# Shaping a nanobody against a MarR family regulator

How does a small binder hold on to a surface that is partly oily and partly acidic? On this DNA-binding transcriptional regulator, a MarR family protein from Pseudarcicella hirudinis, aromatic rings lie among carboxylates and exposed loop backbone. Covering the rings releases water, but covering a polar group carries a cost unless the binder replaces its lost hydrogen bonds.

The target sequence: MTEDLKQKLMEFKSHRNKLMGRLLNKSYRYMSELANEYLSSLGYDGFKVGHLILLVNLDLDGTTNNELAKRANVTKQAMSKMVKELVEYGFIETAKHPKDARATIVTLTQAGGQFILDWKGCSLYIDKKIGEILGQEKLSVLKDILEELVTEVEAQGNNRPKFANDMQMVVKGNS

The starting nanobody: QVQLVESGGGLVQPGRSLRLSCAASGYSSIIFVAAWYRQAPGKQRELVASILNPVRINYADSVKGRFTISRDNGKNTVYLQMNSLKPEDTAVYYCNVAAGAYWGQGTQVTVSS

A model of the two together, with the target as the first chain:
């Protein structure tokens, strides 16, 4: 590796801590650690916290695999893997759609419902811990800002440019 | 493919103990939800014990204090410790994991003088 490249990499590393993606990723990792602590205290050691996205998007009368993937903004393949693992946990069950044998309806089990109720306090625990760090006013502002961002992105829907187009604009503009 | 194999059943005298085991093969996840059911001749299958986690365990009133459900995720195995057995406990015992998704074929427990 050339010395010029090494110097450019060191400069990048010195500013990396302010990149929005890195800040959000580190913050999410901390919140995931808090969620794991909370769930472990309730006896759910080993639960994959990332699978909560399926459970929070599930209707009480059931939801298809395809609709779950759409709501969770994950691939159908990733959702199918989550479904299989949550079935093995005993928190959901599946059935074939009566009118389309390729469609799977996912429903919550009694145990899955109890897990959701046990988990319900997790968000309050996370808010409390982050509020101890930032104070309640900053936490409230942070939540408002994140909510606005998410709401505006969701309002764009299918009109949002694909990743490749965004990267091409960034590279060409260097702005 | 998930398979459950029960073992530990048999014929015992009243007041004695048995330990049922249910070994899961082809099961790659953590066993959170497990249960034991039993069915006596001419009766409907009934829940005996269930476990969601170590603090959420349920027992049928008829076995509370005498039976203990547990699991060992290192061995993918669910247990039912049955103490102070009574003739009324005579039944085929079925292991269930994943909230009804997987069932064993059953093991006979007979409590008789």
């Amino acid at each position: 590796m050339t010395e010029d490249l090494k110097q450019k990499l060191m400069e990048f590393k010195s500013h990396r801590n302010k990149l929005m993606g890195r800040l959000l990723n580190k913050s999410y990792r901390y919140m995931s650690e808090l969620a794991n602590e909370y769930l472990s205290s309730l006896g759910y050691d080993g639960f994959k916290v990332g699978h909560l996205i399926l459970l929070v998007n599930l209707d009480l009368d059931g939801t298809t695999n395809n609709e779950l993937a759409k709501r969770a903004n994950v691939t159908k393949q990733a959702m199918s893997k989550m479904v299989k693992e949550l079935v093995e946990y005993g928190f959901i069950e599946t059935a074939k759609h009566p009118k389309d044998a390729r469609a799977t309806i996912v429903t919550l089990t009694q145990a899955g419902g109890q897990f959701i109720l046990d988990w319900k306090g997790c968000s309050l625990y996370i808010d409390k811990k982050i509020g101890e760090i930032l104070g309640q006013e900053k936490l409230s502002v942070l939540k408002d800002i994140l909510e606005e961002l998410v709401t505006e992105v969701e309002a764009q829907g299918n009109n949002r440019p694909k990743f490749a187009n965004d990267m091409q604009m960034v590279v060409k503009g260097n702005s | 493919q998930v398979q459950l194999v029960e073992s530990g059943g048999g014929l015992v005298q009243p007041g004695r103990s048995l330990r049922l085991s249910c070994a899961a093969s082809g099961y790659s996840s953590i066993i959170f939800v497990a249960a034991w059911y039993r069915q006596a001749p001419g009766k409907q299958r009934e829940l005996v014990a269930s476990i969601l986690n170590p603090v959420r365990i349920n027992y049928a009133d008829s076995v509370k204090g005498r039976f203990t459900i547990s699991r060992d995720n290192g061995k993918n195995t669910v247990y039912l410790q049955m103490n102070s057995l009574k003739p009324e406990d005579t039944a085929v015992y079925y292991c269930n994991v994943a909230a009804g998704a997987y069932w064993g074929q059953g093991t006979q427990v007979t409590v008789s003088s």

Every structure and binding outcome here is a prediction from a modelled interface, not a measurement. Residues are numbered sequentially along each chain, without an antibody numbering scheme. Each step mutates the running best, initially the starting nanobody, and is compared with it.

## CDR2 and the contacts around the target's E88

What does L52V do in the binder's CDR2? The modelled interface deteriorates sharply. Leucine rests against the target's Y44, F91 and Q114, whereas the valine variant cannot be placed reliably on the target. Valine is also hydrophobic but is a carbon shorter, so the likely problem is reach.

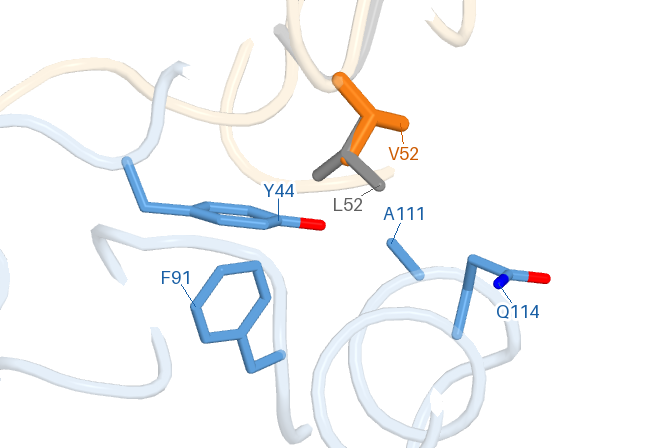
L52V beside the target's Y44, F91, A111 and Q114, with the old side chain in gray, the new one in orange and target residues in blue. In every panel, a dashed line is a polar contact in that particular model; the description keeps to bonds found in a majority of the models.

How does Y27Q + R56Y + A99T fare, with a mutation in each CDR? It is a poorer predicted binder. In the running best, Y27 hydrogen-bonds to the backbone of the target's E88, R56 touches Q114 and forms a salt bridge with D118, and A99 lies against G90 and T109. The variant has no dependable pose, and this step cannot tell us which mutation is responsible.

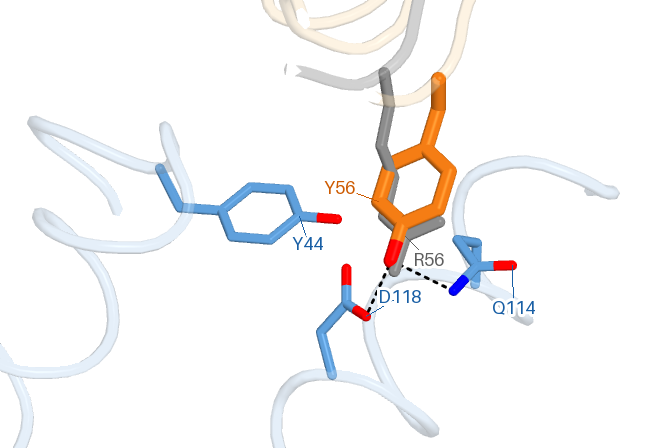
R56Y, shown with the target's Y44, Q114 and D118.

What happens with S29D in CDR1? The variant is far less likely to bind, by the model. The binder's serine hydrogen-bonds to the target's E88 through both side chain and backbone, and also touches Y89. With aspartate, the pose becomes uncertain. A carboxylate cannot donate a hydrogen bond as the hydroxyl does, and it probably repels the target's E88 and nearby E85.

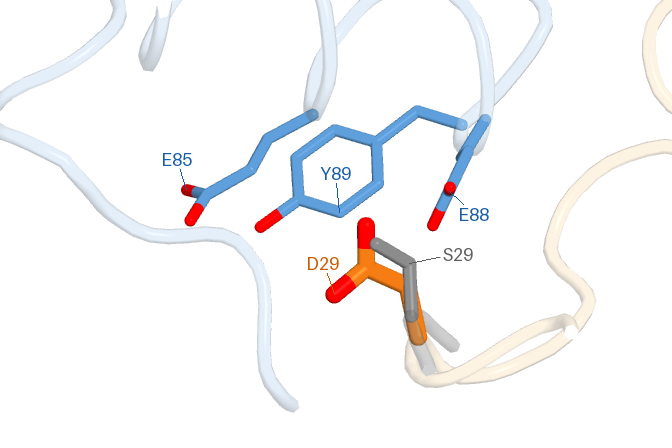
The S29D variant laid onto the earlier design's pose, with the target's E85, E88 and Y89.

What about S29F at the same position? This scores far below the running best, again without a trustworthy pose. Phenylalanine carries no charge, but it also removes the hydroxyl and adds a bulky ring. Together, these substitutions suggest that the spot beside the target's E88 suits a small hydrogen-bond donor.

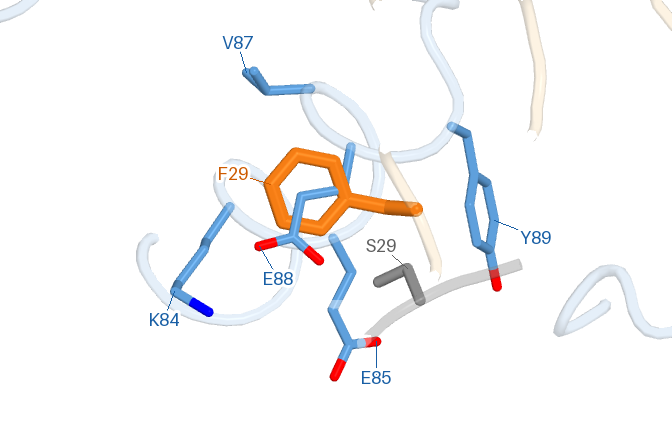
The S29F variant superimposed on the earlier design's pose, near the target's K84, E85, V87, E88 and Y89.

How does CDR2 respond to R56N? The mutation is predicted to destabilize the complex. Arginine lies along the target's Q114 and D118 and pairs with the latter, while asparagine only grazes Q114. It is polar, but apparently too short to reach D118. The starting nanobody remains the running best.

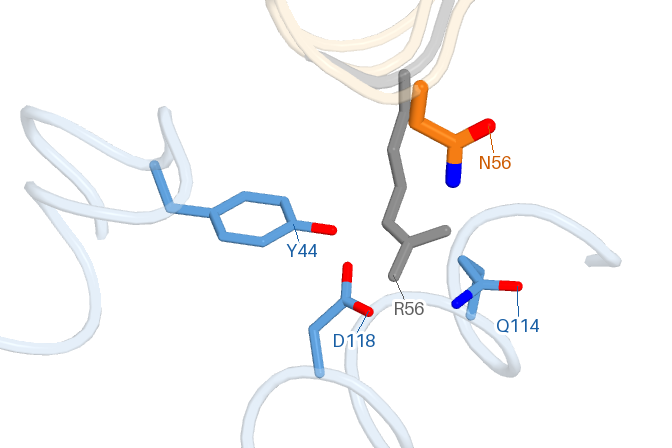
R56N next to the target's Y44, Q114 and D118.

## The edges near the target's E88 and L42

What comes of Y27A + P54K + A98S? The modelled interface improves, and all three mutations are carried forward. In CDR1, alanine gives up the tyrosine's hydrogen bond to the backbone of the target's E88 and most of its contact. In CDR3, S98 keeps the alanine's contact with E88 and adds a hydrogen bond to that backbone.

In CDR2, P54 merely rests against the target's G43, while K54 also touches L42 and forms a backbone-to-backbone hydrogen bond with it. Proline lacks an amide hydrogen, so this gain may owe more to removing proline than to adding lysine.

Elsewhere, the binder's F32 and V33 gain backbone hydrogen bonds with the target's Y89, and S29 reaches E85. R56 sits less snugly against D118 but keeps its salt bridge. Because the mutations arrive together, none can take the credit alone.

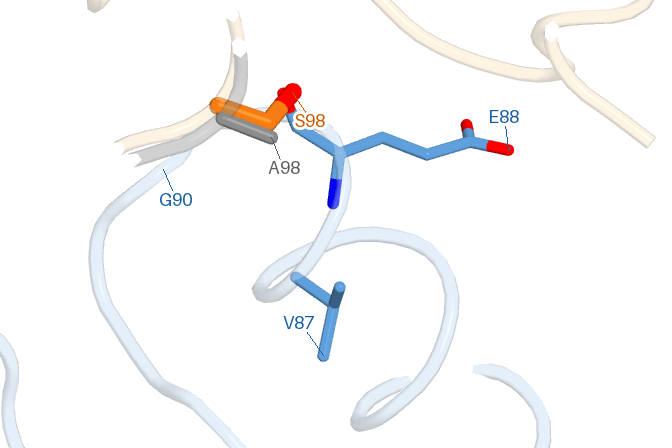
A98S with the target's V87, E88 and G90.

## The middle of CDR1

Where does I31R take the design? It becomes a much poorer predicted binder. The binder's isoleucine only brushes the target's E88 and Y89, and arginine might seem a natural partner for this acidic area, yet the model finds no convincing placement for the variant. The old contacts do not explain so large a loss.

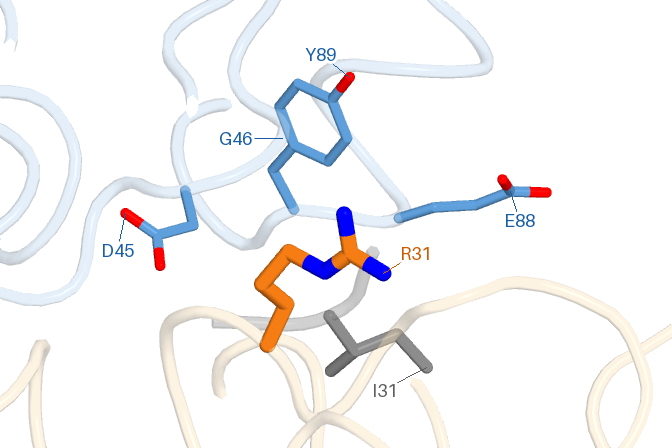
I31R among the target's D45, G46, E88 and Y89.

And if the mutation is I31F? It scores below the running best. Phenylalanine skims the target's E88 and Y89 just as isoleucine does, but other contacts suffer. The binder's V33 loses its hydrogen bond with Y89 and its contact with F91, while L52 parts from Y44. Position 31 may help shape the loop, which would explain why both larger replacements cause trouble.

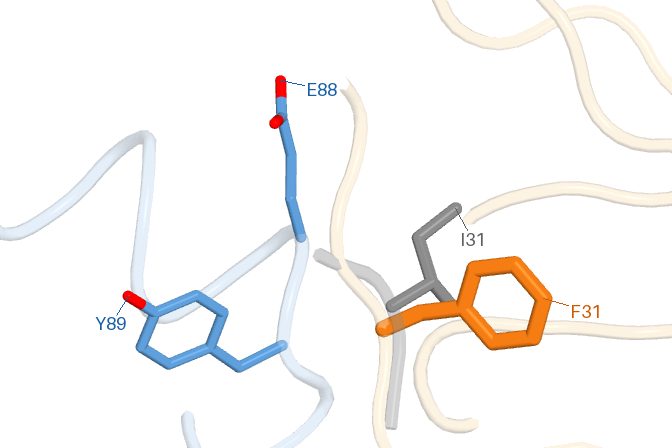
I31F alongside the target's E88 and Y89.

One residue along, what is the effect of F32I? The model predicts a strongly destabilized complex. The binder's phenylalanine nestles among the target's Y44, D45, F47, Y89 and F91, and its backbone bonds to Y89. Isoleucine retains only a contact with Y89, while S29 lets go of E85 and L52 of F91. A shorter, branched side chain seems unable to fill this aromatic pocket.

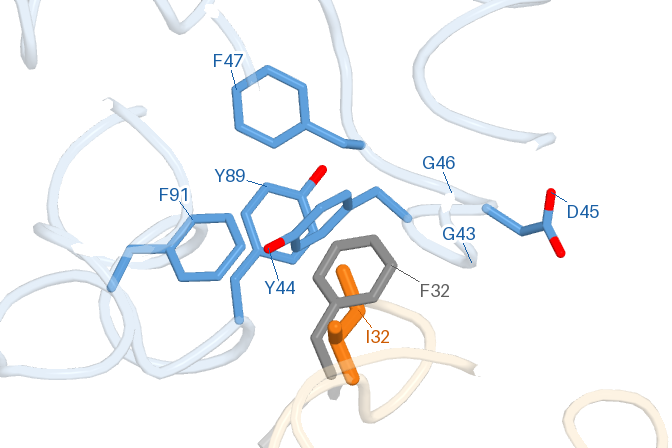
F32I amid the target's G43, Y44, D45, G46, F47, Y89 and F91.

## The aromatic pocket and the helix carrying Q114

What does R56Y do on its own? The design is more likely to bind, by the model, and becomes the running best. The salt bridge to the target's D118 disappears, but tyrosine hydrogen-bonds to both Q114 and D118 and lies against them. The gain comes despite losses elsewhere, including the contacts of the binder's L52 with Y44 and F91.

A long side chain with a polar tip appears to serve here without a positive charge. The same mutation was part of the poorer design in the second step, so its companions or the earlier background probably account for that result.

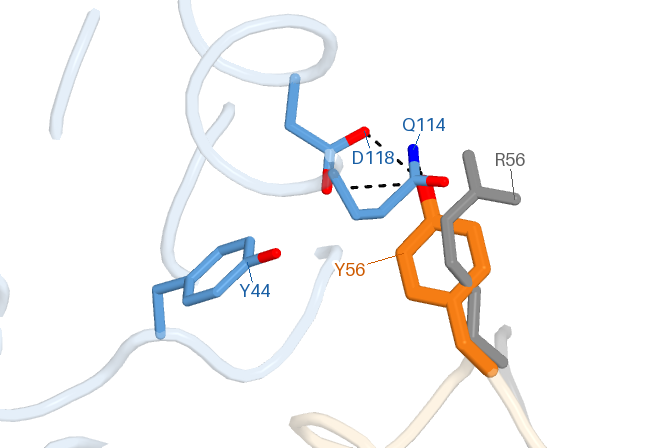
R56Y on the updated design, with the target's Y44, Q114 and D118.

Back in CDR1, how does F32M compare? The modelled interface deteriorates greatly. Methionine still reaches the target's Y44, F47, Y89 and F91, but loses D45 and the backbone bond to Y89. The binder's S29 also leaves E85, and I30 leaves G46 and Y89. Taken with F32I, this suggests that hydrophobicity is not enough, and that a flat, rigid ring both fills the pocket and steadies the loop.

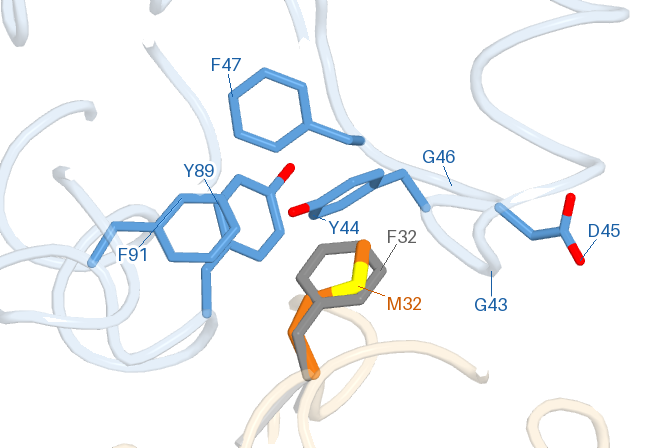
F32M surrounded by the target's G43, Y44, D45, G46, F47, Y89 and F91.

What follows from L52A? The result is a far poorer predicted binder. Leucine now sits against the target's A111 and Q114, whereas alanine makes only glancing contact with Y44 and A111. The neighboring N53 loses its hydrogen bond to the target's L42 backbone and its contact with G43. New hydrogen bonds from the binder's V33 to Y89 and R71 to G43 do not compensate. As with valine, shortening position 52 probably leaves a gap.

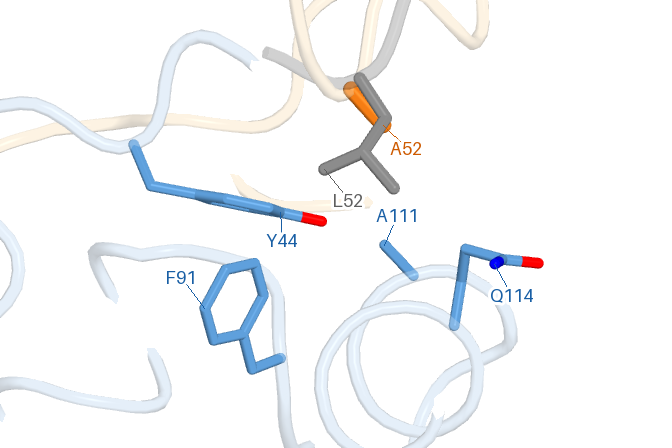
L52A facing the target's Y44, F91, A111 and Q114.

## The CDR2 turn and its surroundings

How does N53G play out? It is predicted to stabilize the complex, and joins the running best. The binder's asparagine touches the target's L42, G43 and Y44 and hydrogen-bonds to Y44 and the L42 backbone, while glycine hardly meets L42 and G43. Elsewhere, the binder's L52 regains Y44 and V2 reaches E88, although I30 loses Y89 and K54 sits less closely against L42.

These contacts do not readily explain the gain. Glycine allows backbone angles that other residues resist, so it may let the turn settle with less strain.

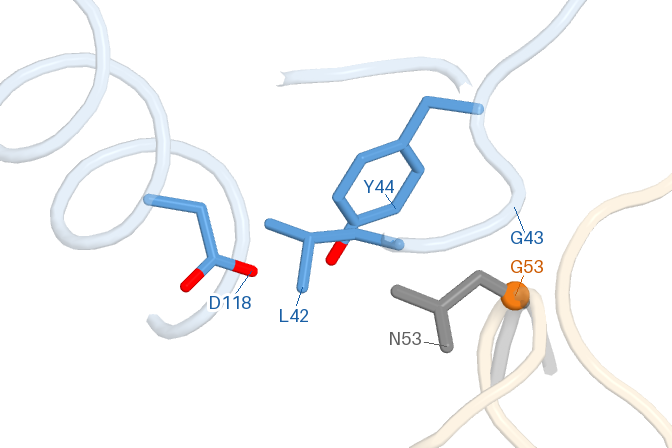
N53G near the target's L42, G43, Y44 and D118.

What difference does Y56F make? The variant scores far below the running best. The binder's tyrosine hydrogen-bonds to the target's Q114 and D118, and with phenylalanine the model cannot settle on a pose. Only the hydroxyl has gone, which suggests that the ring needs a polar tip to sit beside an amide and a carboxylate.

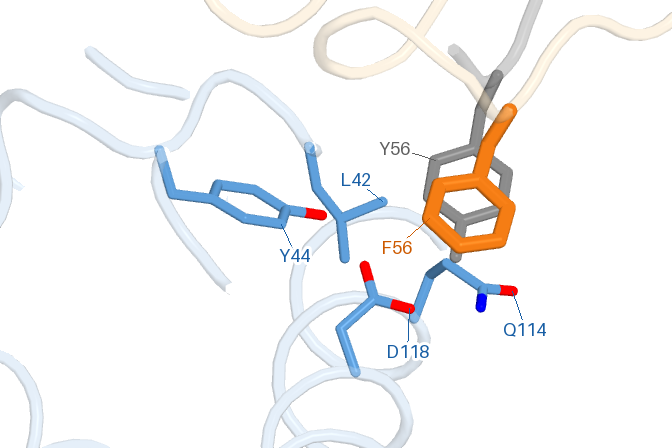
Y56F with the target's L42, Y44, Q114 and D118.

What does V33H bring to CDR1? By the model, binding becomes much less likely. The binder's valine fits against the target's G90, F91 and A111 while its backbone bonds to Y89, and the histidine variant has no reliable placement. A larger, polar ring is probably a poor match for this close, nonpolar spot.

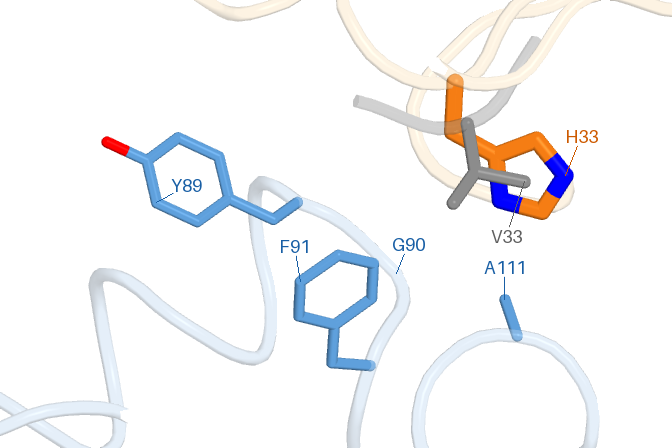
V33H beside the target's Y89, G90, F91 and A111.

## The whole interface

The best design overall carries Y27A + N53G + P54K + R56Y + A98S. It scores far above the starting nanobody, and its interface is predicted with confidence.

Its sequence: QVQLVESGGGLVQPGRSLRLSCAASGASSIIFVAAWYRQAPGKQRELVASILGKVYINYADSVKGRFTISRDNGKNTVYLQMNSLKPEDTAVYYCNVSAGAYWGQGTQVTVSS

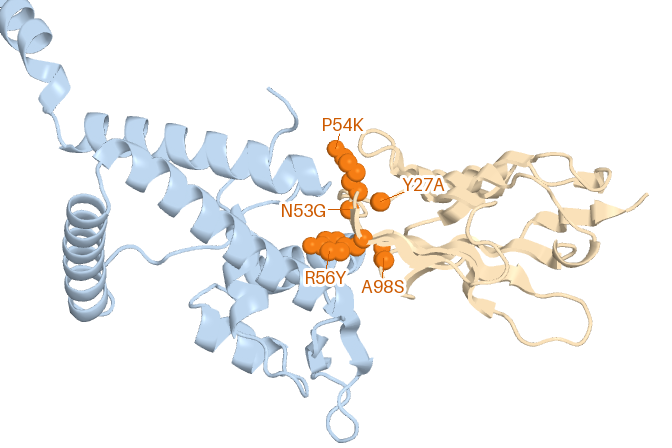
The whole final complex, with the target in pale blue, the binder in pale orange and side chains that differ from the start as orange spheres.

At the center of this site, the predictions favor closely fitting hydrophobic side chains on the binder: an aromatic F32 among the target's Y44, F47, Y89 and F91, a compact V33 against G90 and A111, and a full-length L52 reaching Y44, A111 and Q114.

Around that core, they favor neutral hydrogen-bond donors. The binder's S28, S29 and S98 engage the target's E88, and Y56 presents its hydroxyl to Q114 and D118. They also favor glycine at binder position 53, next to a K54 whose backbone bonds to the target's L42, though K54 and S98 are supported only as part of a combination.

The predictions argue against acid or bulk at binder position 29, larger residues at 31, aliphatic substitutes at 32, a polar ring at 33 and shorter side chains at 52. At 56, they disfavor a side chain that falls short of the target's D118 or offers it no hydrogen bond.